Student: A tryptophan, with its broad indole ring, sits on a strand at this site of a DUF6292 domain-containing protein from Pseudonocardiaceae.

The target sequence is MIDDLRDYLAAVSAQVGVGLESCCWGSEAPAWAYVALDWRLSGRDVALLWDAGSGWSIATEPDMGRDLDVVARLDGEVSPPPAAVADFVAALRSDASPEATTAA

The starting 66-residue minibinder is SEEVEYYYNQLSPENRAIVDEAADDMQRYIAREFRYYKGRGGKAFLRELKDQLRRELIRLMQELLQ

Co-folded model of the target and the binder:
């Protein structure tokens, strides 16, 4: 039962360039997950958040241990294919770091 | 981690089951600690908790291999 969420997160985390070491999850109702990404936005660490009620979102982690700031939500399915989550992350990363994605 | 996998692959099936249960318990502990703080501390806090878990699992596996 928890193995289904773990397997899903393994696939999602791999698609976004990390692994289960970067994940934390709970199967208590409602189920939830956190995935630490390996890049930063405006000087802050970036994470994926998931819960069974609202699906995926991207958040920035402020300094000083304050609450996470949600900057984007993935509309649609609560548990989309991992590639769709990766596309969501890539789209935000491209928008948020135009210098890194600008053709030279 | 490579070190965790190295010890795990030397365990009997019976001892792998013991380690699997301990890892599940530790994962639930990490989930509660991380959720209690609502993700505050971010990936640095998660890394610290996971490092603690990894060390405890290695210690358990080393004891089981004695």

How do they meet?

Tutor: That tryptophan, Trp32, lies against Ala31, Phe34 and Arg35 of the binder's second helix. From the third helix, Leu46 rests on target Cys24 and Tyr34, while Lys43 and Lys50 hydrogen-bond to the target backbone. All structures here are computer models, and their binding effects are predicted, not measured.

Student: Is the R35L+G42R variant worth pursuing for binding?

Tutor: Yes, it is predicted to bind far better and becomes the incumbent, the design that substitutions build on. Leu35 keeps the contact with target Trp32, plausibly suiting the ring better than a charged residue. In the third helix, Gly42 only grazes target Tyr34 and Glu61, whereas Arg42 makes a backbone hydrogen bond to Glu61. Binder Gln27 gains a bond to target Trp25's backbone, although Arg40 leaves target Gly65 and Lys43 loses its bond to target Tyr34. Neither substitution can take sole credit.

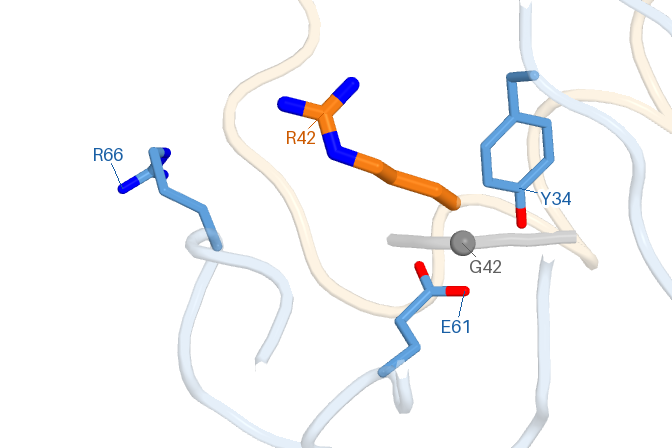
G42R is shown with the old residue gray, the new one orange, and target Tyr34, Glu61 and Arg66 blue. Only one of the repeated predictions is pictured each time, with dashes for its possible hydrogen bonds; only those that persist from model to model count as bonds in the text.

Student: With L35F+G39A, is binding tightened or loosened?

Tutor: Greatly loosened, by the look of the prediction. Leu35 covers target Trp32, while Gly39 in the binder's loop has no steady partner. The variant cannot be placed reliably, so crowding by phenylalanine or a stiffer loop are only guesses.

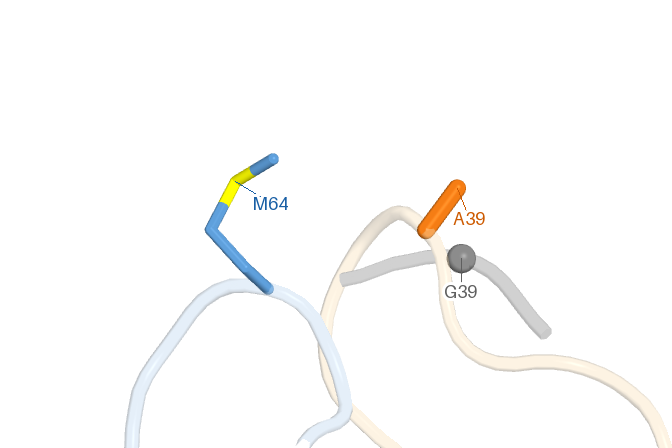
G39A is shown with target Met64.

Student: Is R42H predicted to be the better binder?

Tutor: Yes, predicted better, and it is the new incumbent. His42 keeps arginine's backbone bond to target Glu61, adds a side-chain hydrogen bond to it, and nestles against target Tyr34, Glu61 and Leu68. Binder Gly41 and Lys43 gain backbone bonds to target Glu61 and Tyr34, respectively. A compact polar ring seems to fit here better than a long charged chain.

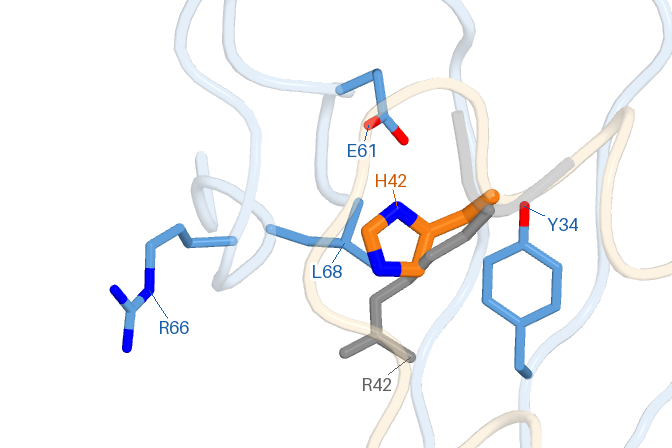
R42H is shown with target Tyr34, Glu61, Arg66 and Leu68.

Student: Is L46E+K50I likely to hurt the interaction?

Tutor: Yes, it is expected to hurt badly. The incumbent's Leu46 covers target Cys23, Cys24 and Tyr34, and its Lys50 lies along target Glu21 and bonds to Cys23's backbone. No dependable complex emerges, but glutamate would put charge on a nonpolar patch, and isoleucine's side chain cannot hydrogen-bond.

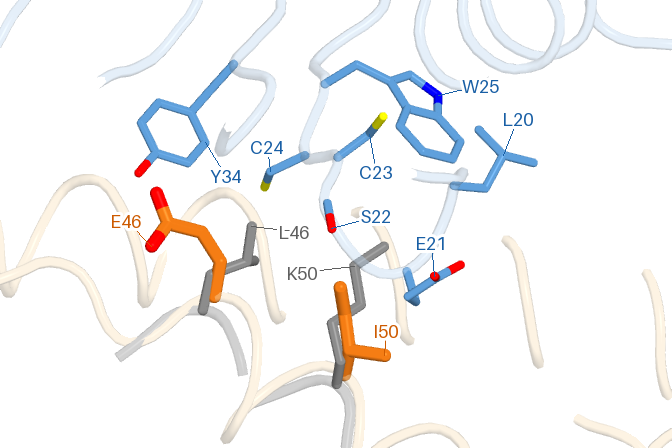
L46E+K50I is overlaid on the incumbent's pose, with target Leu20 through Trp25 and Tyr34.

Student: Is A31G worth pursuing?

Tutor: No, its predicted binding is far worse. Ala31's methyl group rests on target Trp32, whereas glycine only skims Cys24, Trp25 and Trp32. Binder Gly41 also loses its bond to target Glu61. That methyl probably fills a useful space, and glycine may also destabilize the helix.

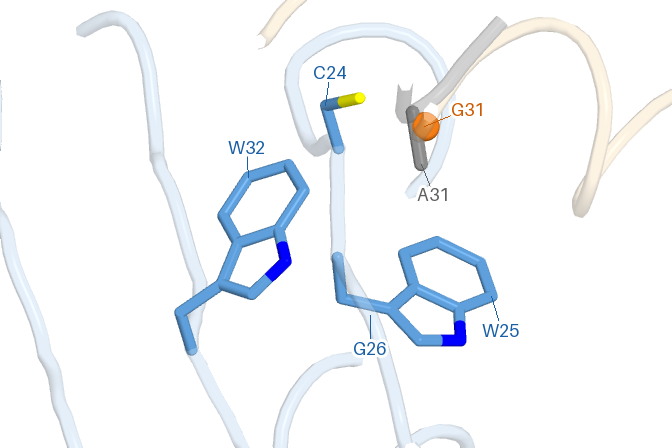
A31G is shown with target Cys24, Trp25, Gly26 and Trp32.

Student: Does G41K+K43R tighten or loosen binding?

Tutor: It loosens it sharply in the model. The binder's loop residue Gly41 bonds to target Glu61, while Lys43 touches target Ala36 and makes backbone-mediated bonds with Tyr34 and Leu37. The new contacts are uncertain. Arginine's broader tip may not fit where lysine does, but the loop change could contribute.

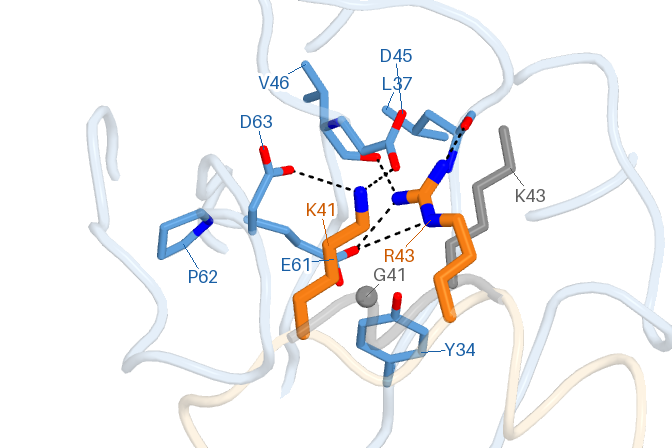
G41K+K43R is shown with target residues including Tyr34, Leu37, Asp45 and Glu61.

Student: Is Q27K+K50H predicted to be the better binder?

Tutor: No, predicted far worse. Gln27, in the second helix, leans on target Trp25, and Lys50 reaches the backbone of target Cys23. Histidine may be too short for that bond, though with paired changes and no trustworthy placement the cause stays open.

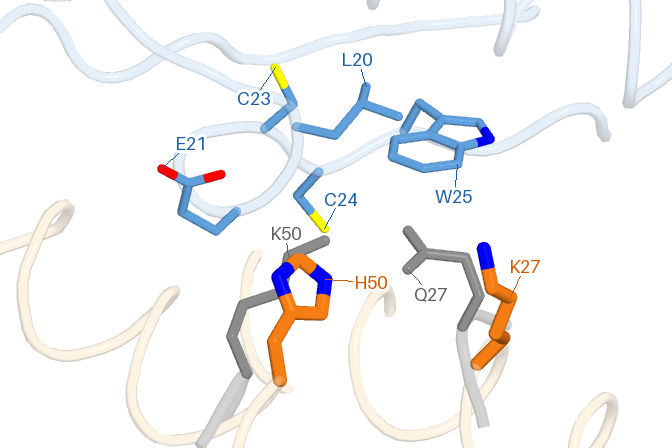
Q27K+K50H is shown with target Leu20, Glu21, Cys23, Cys24 and Trp25.

Student: Would F34E+K38Y hurt the interaction?

Tutor: Yes, a large loss is predicted. Binder Phe34 spans target Cys24, Trp32 and Tyr34, while the loop's Lys38 just brushes target Gly65 and Arg66. The variant's position is unresolved, but exchanging an aromatic ring for a carboxylate would plausibly spoil that hydrophobic cluster.

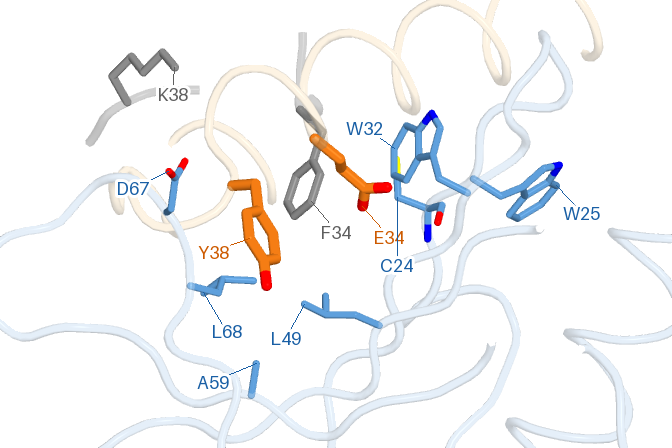
F34E+K38Y is overlaid on the incumbent's pose, with target residues including Cys24, Trp32, Asp67 and Leu68.

Student: Is H42N+L46N worth pursuing for binding?

Tutor: No, it is computed to bind far worse. Binder His42 and Leu46 both press against target Tyr34. No reliable arrangement shows what the asparagines do, but small polar amides would probably cover that ring poorly.

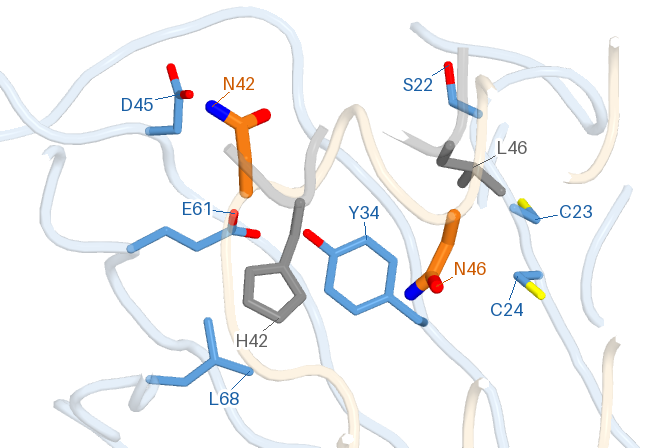
H42N+L46N is shown with target residues including Cys24, Tyr34, Glu61 and Leu68.

Student: With G39L+G41R, is binding tighter or looser?

Tutor: Much looser, the prediction suggests. In the incumbent's loop, Gly39 lightly meets target Glu61, Gly65 and Arg66, and Gly41 bonds to Glu61. The variant has no convincing fit. Bulkier residues might crowd or reshape the turn, but this does not establish that either glycine is essential.

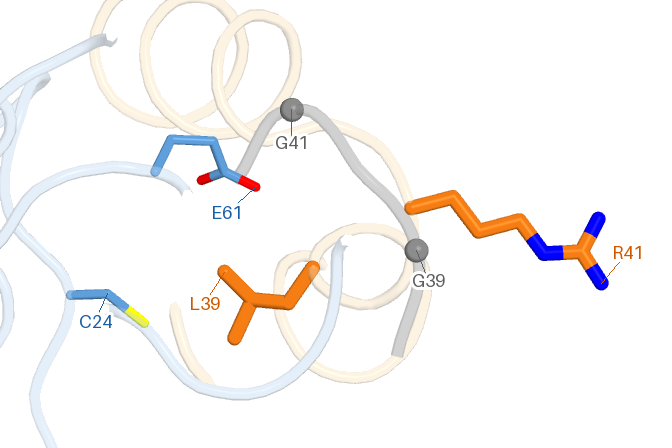
G39L+G41R is overlaid on the incumbent's pose, with target Cys24 and Glu61.

Student: Is L46F predicted to bind better?

Tutor: No, predicted far worse. Leucine fits against target Cys23, Cys24 and Tyr34, and phenylalanine alone leaves the binder without a clear placement. Both are hydrophobic, so shape apparently matters: a rigid ring may be too large here.

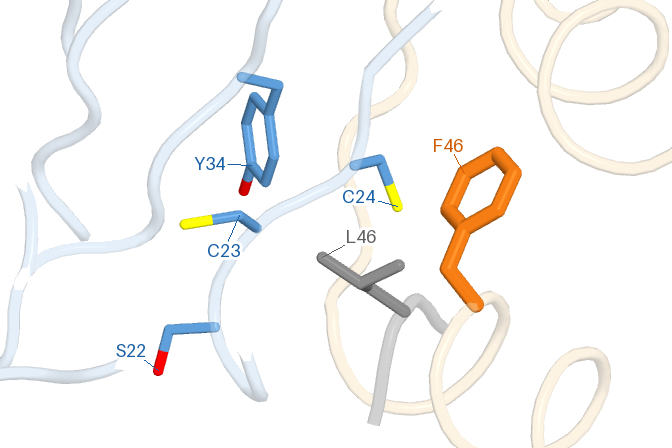
L46F is shown with target Ser22, Cys23, Cys24 and Tyr34.

Student: Is K38E+L46P likely to hurt?

Tutor: Yes, severely, according to the model. The new contacts cannot be read, but proline would give up Leu46's reach to target Cys24 and Tyr34 and could distort the third helix. Glu38 also reverses a binder charge near target Arg66, with unknown effect.

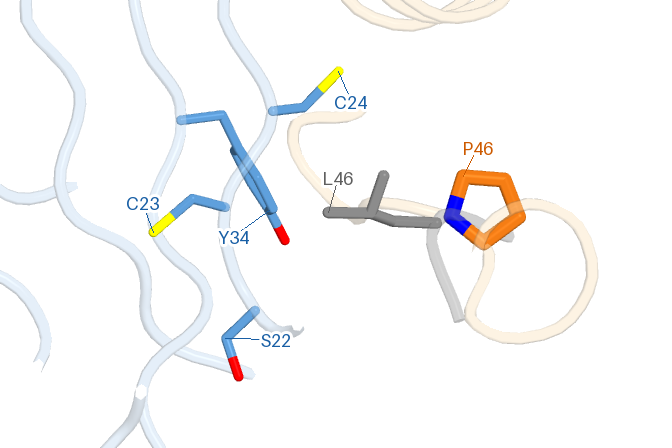
L46P is overlaid on the incumbent's pose, with target Ser22, Cys23, Cys24 and Tyr34.

Student: Does L46W+K50F merit pursuing?

Tutor: No, its expected binding is far weaker. The geometry is uncertain, but tryptophan may overfill Leu46's space beside target Tyr34, and phenylalanine cannot reproduce Lys50's hydrogen bond to target Cys23.

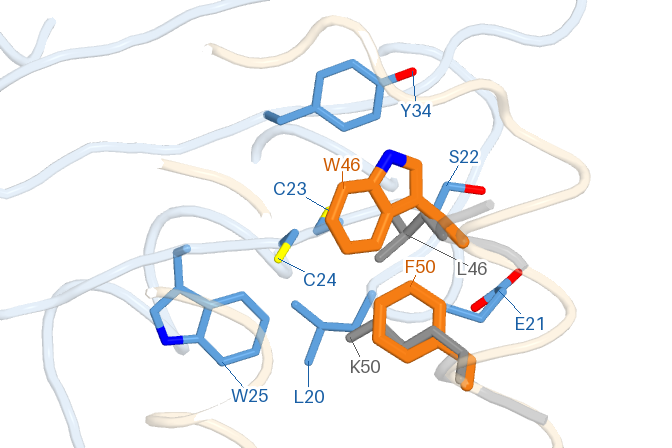
L46W+K50F is overlaid on the incumbent's pose, with target Leu20 through Trp25 and Tyr34.

Student: Is binding tightened or loosened by K38E+L46K?

Tutor: Greatly loosened, as modelled. The incumbent's Lys38 makes only glancing contact, whereas its Leu46 covers the target's cysteines and Tyr34. Burying lysine's charge there seems the likelier problem, though no settled complex confirms it.

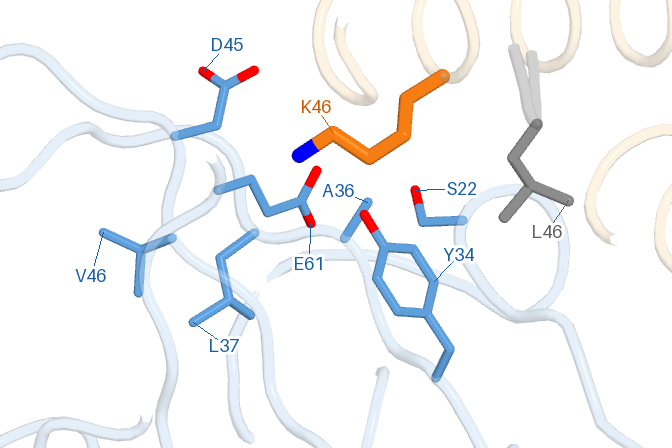
L46K is shown with target residues including Ser22, Tyr34, Asp45 and Glu61.

Student: Is G41A+L46V the better binder in the predictions?

Tutor: No, it is predicted far worse. Valine is shorter than leucine and less comfortable in a helix, so it may fall short of target Cys24 and Tyr34. Alanine could alter the loop beside target Glu61. The variant docks too uncertainly to tell.

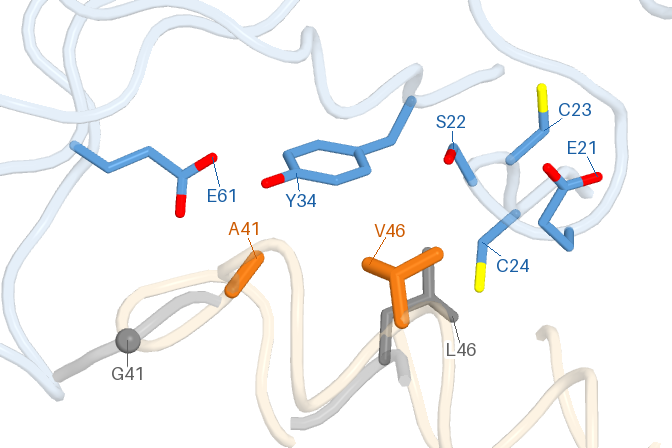
G41A+L46V is shown with target Glu21 through Cys24, Tyr34 and Glu61.

Student: Is I30V+F34K likely to harm the interaction?

Tutor: Yes, the predicted harm is large. In the second helix, Ile30 scarcely reaches target Cys24, while Phe34 sits among target Cys24, Trp32 and Tyr34. No firm placement results. As with the glutamate design, replacing that ring with a charge is the suspected cause.

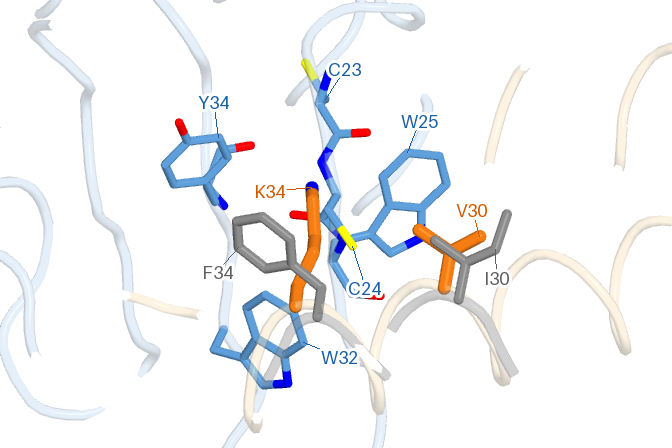
I30V+F34K is overlaid on the incumbent's pose, with target Cys23, Cys24, Trp25, Trp32 and Tyr34.

Student: Is Y36N+G41H worth pursuing?

Tutor: Yes, it is predicted to bind better and becomes the incumbent. Position 36 in the second helix has no steady target contact as either tyrosine or asparagine. His41 merely brushes target Glu61, where glycine makes a backbone bond. The contacts at these positions do not explain the gain, but position 41 evidently need not be glycine.

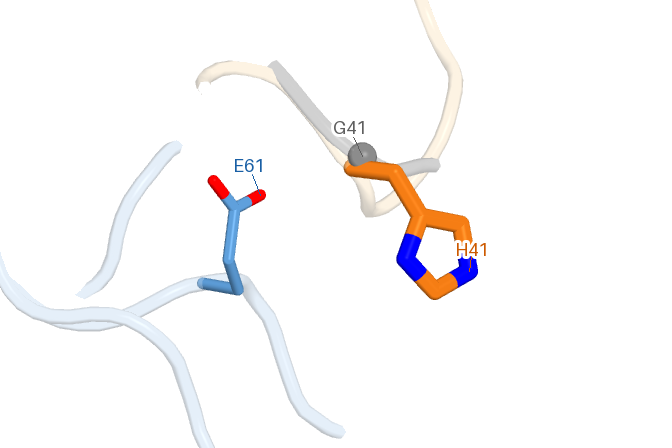
G41H is shown with target Glu61.

Student: Which design is best overall?

Tutor: The one carrying R35L+Y36N+G41H+G42H, predicted to bind far better than the start, with a confidently modelled interface.

Its sequence is SEEVEYYYNQLSPENRAIVDEAADDMQRYIAREFLNYKGRHHKAFLRELKDQLRRELIRLMQELLQ

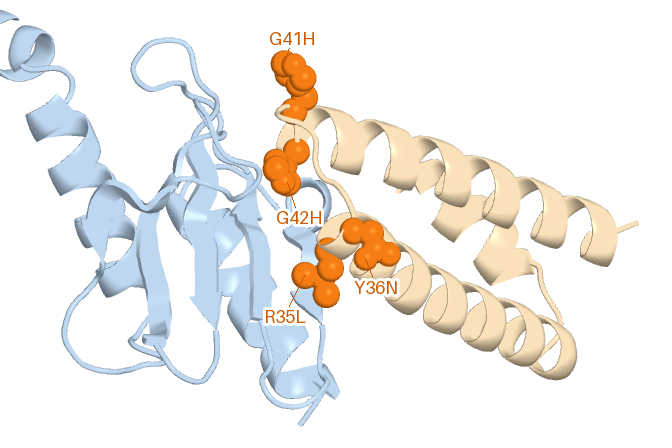
The final complex is shown with the target pale blue, the binder pale orange, and side chains that differ from the start as orange spheres.

Student: What does this target want from a binder?

Tutor: The predictions favor a closely fitted nonpolar center over target Cys24, Trp32 and Tyr34. On the binder, that means alanine's methyl at 31, an aromatic ring at 34, and leucine at 35 and 46. Histidine is favored over arginine at 42, where it combines ring packing with hydrogen bonding to target Glu61.

Around that center, they favor keeping hydrogen-bonding side chains that reach the target backbone: binder Gln27 to Trp25, Lys43 to Leu37, and Lys50 to Leu20 and Cys23. In the final binder's loop, Lys38 also meets target Arg66, and Arg40 engages target Pro62 and Asp63.

The clearest things to avoid are glycine at binder position 31 and phenylalanine at 46, since each is tried alone. Paired substitutions also argue, less directly, against charge at 34, against charged, polar, shorter, bulkier or helix-breaking residues at 46, and against replacing the lysines at 43 and 50.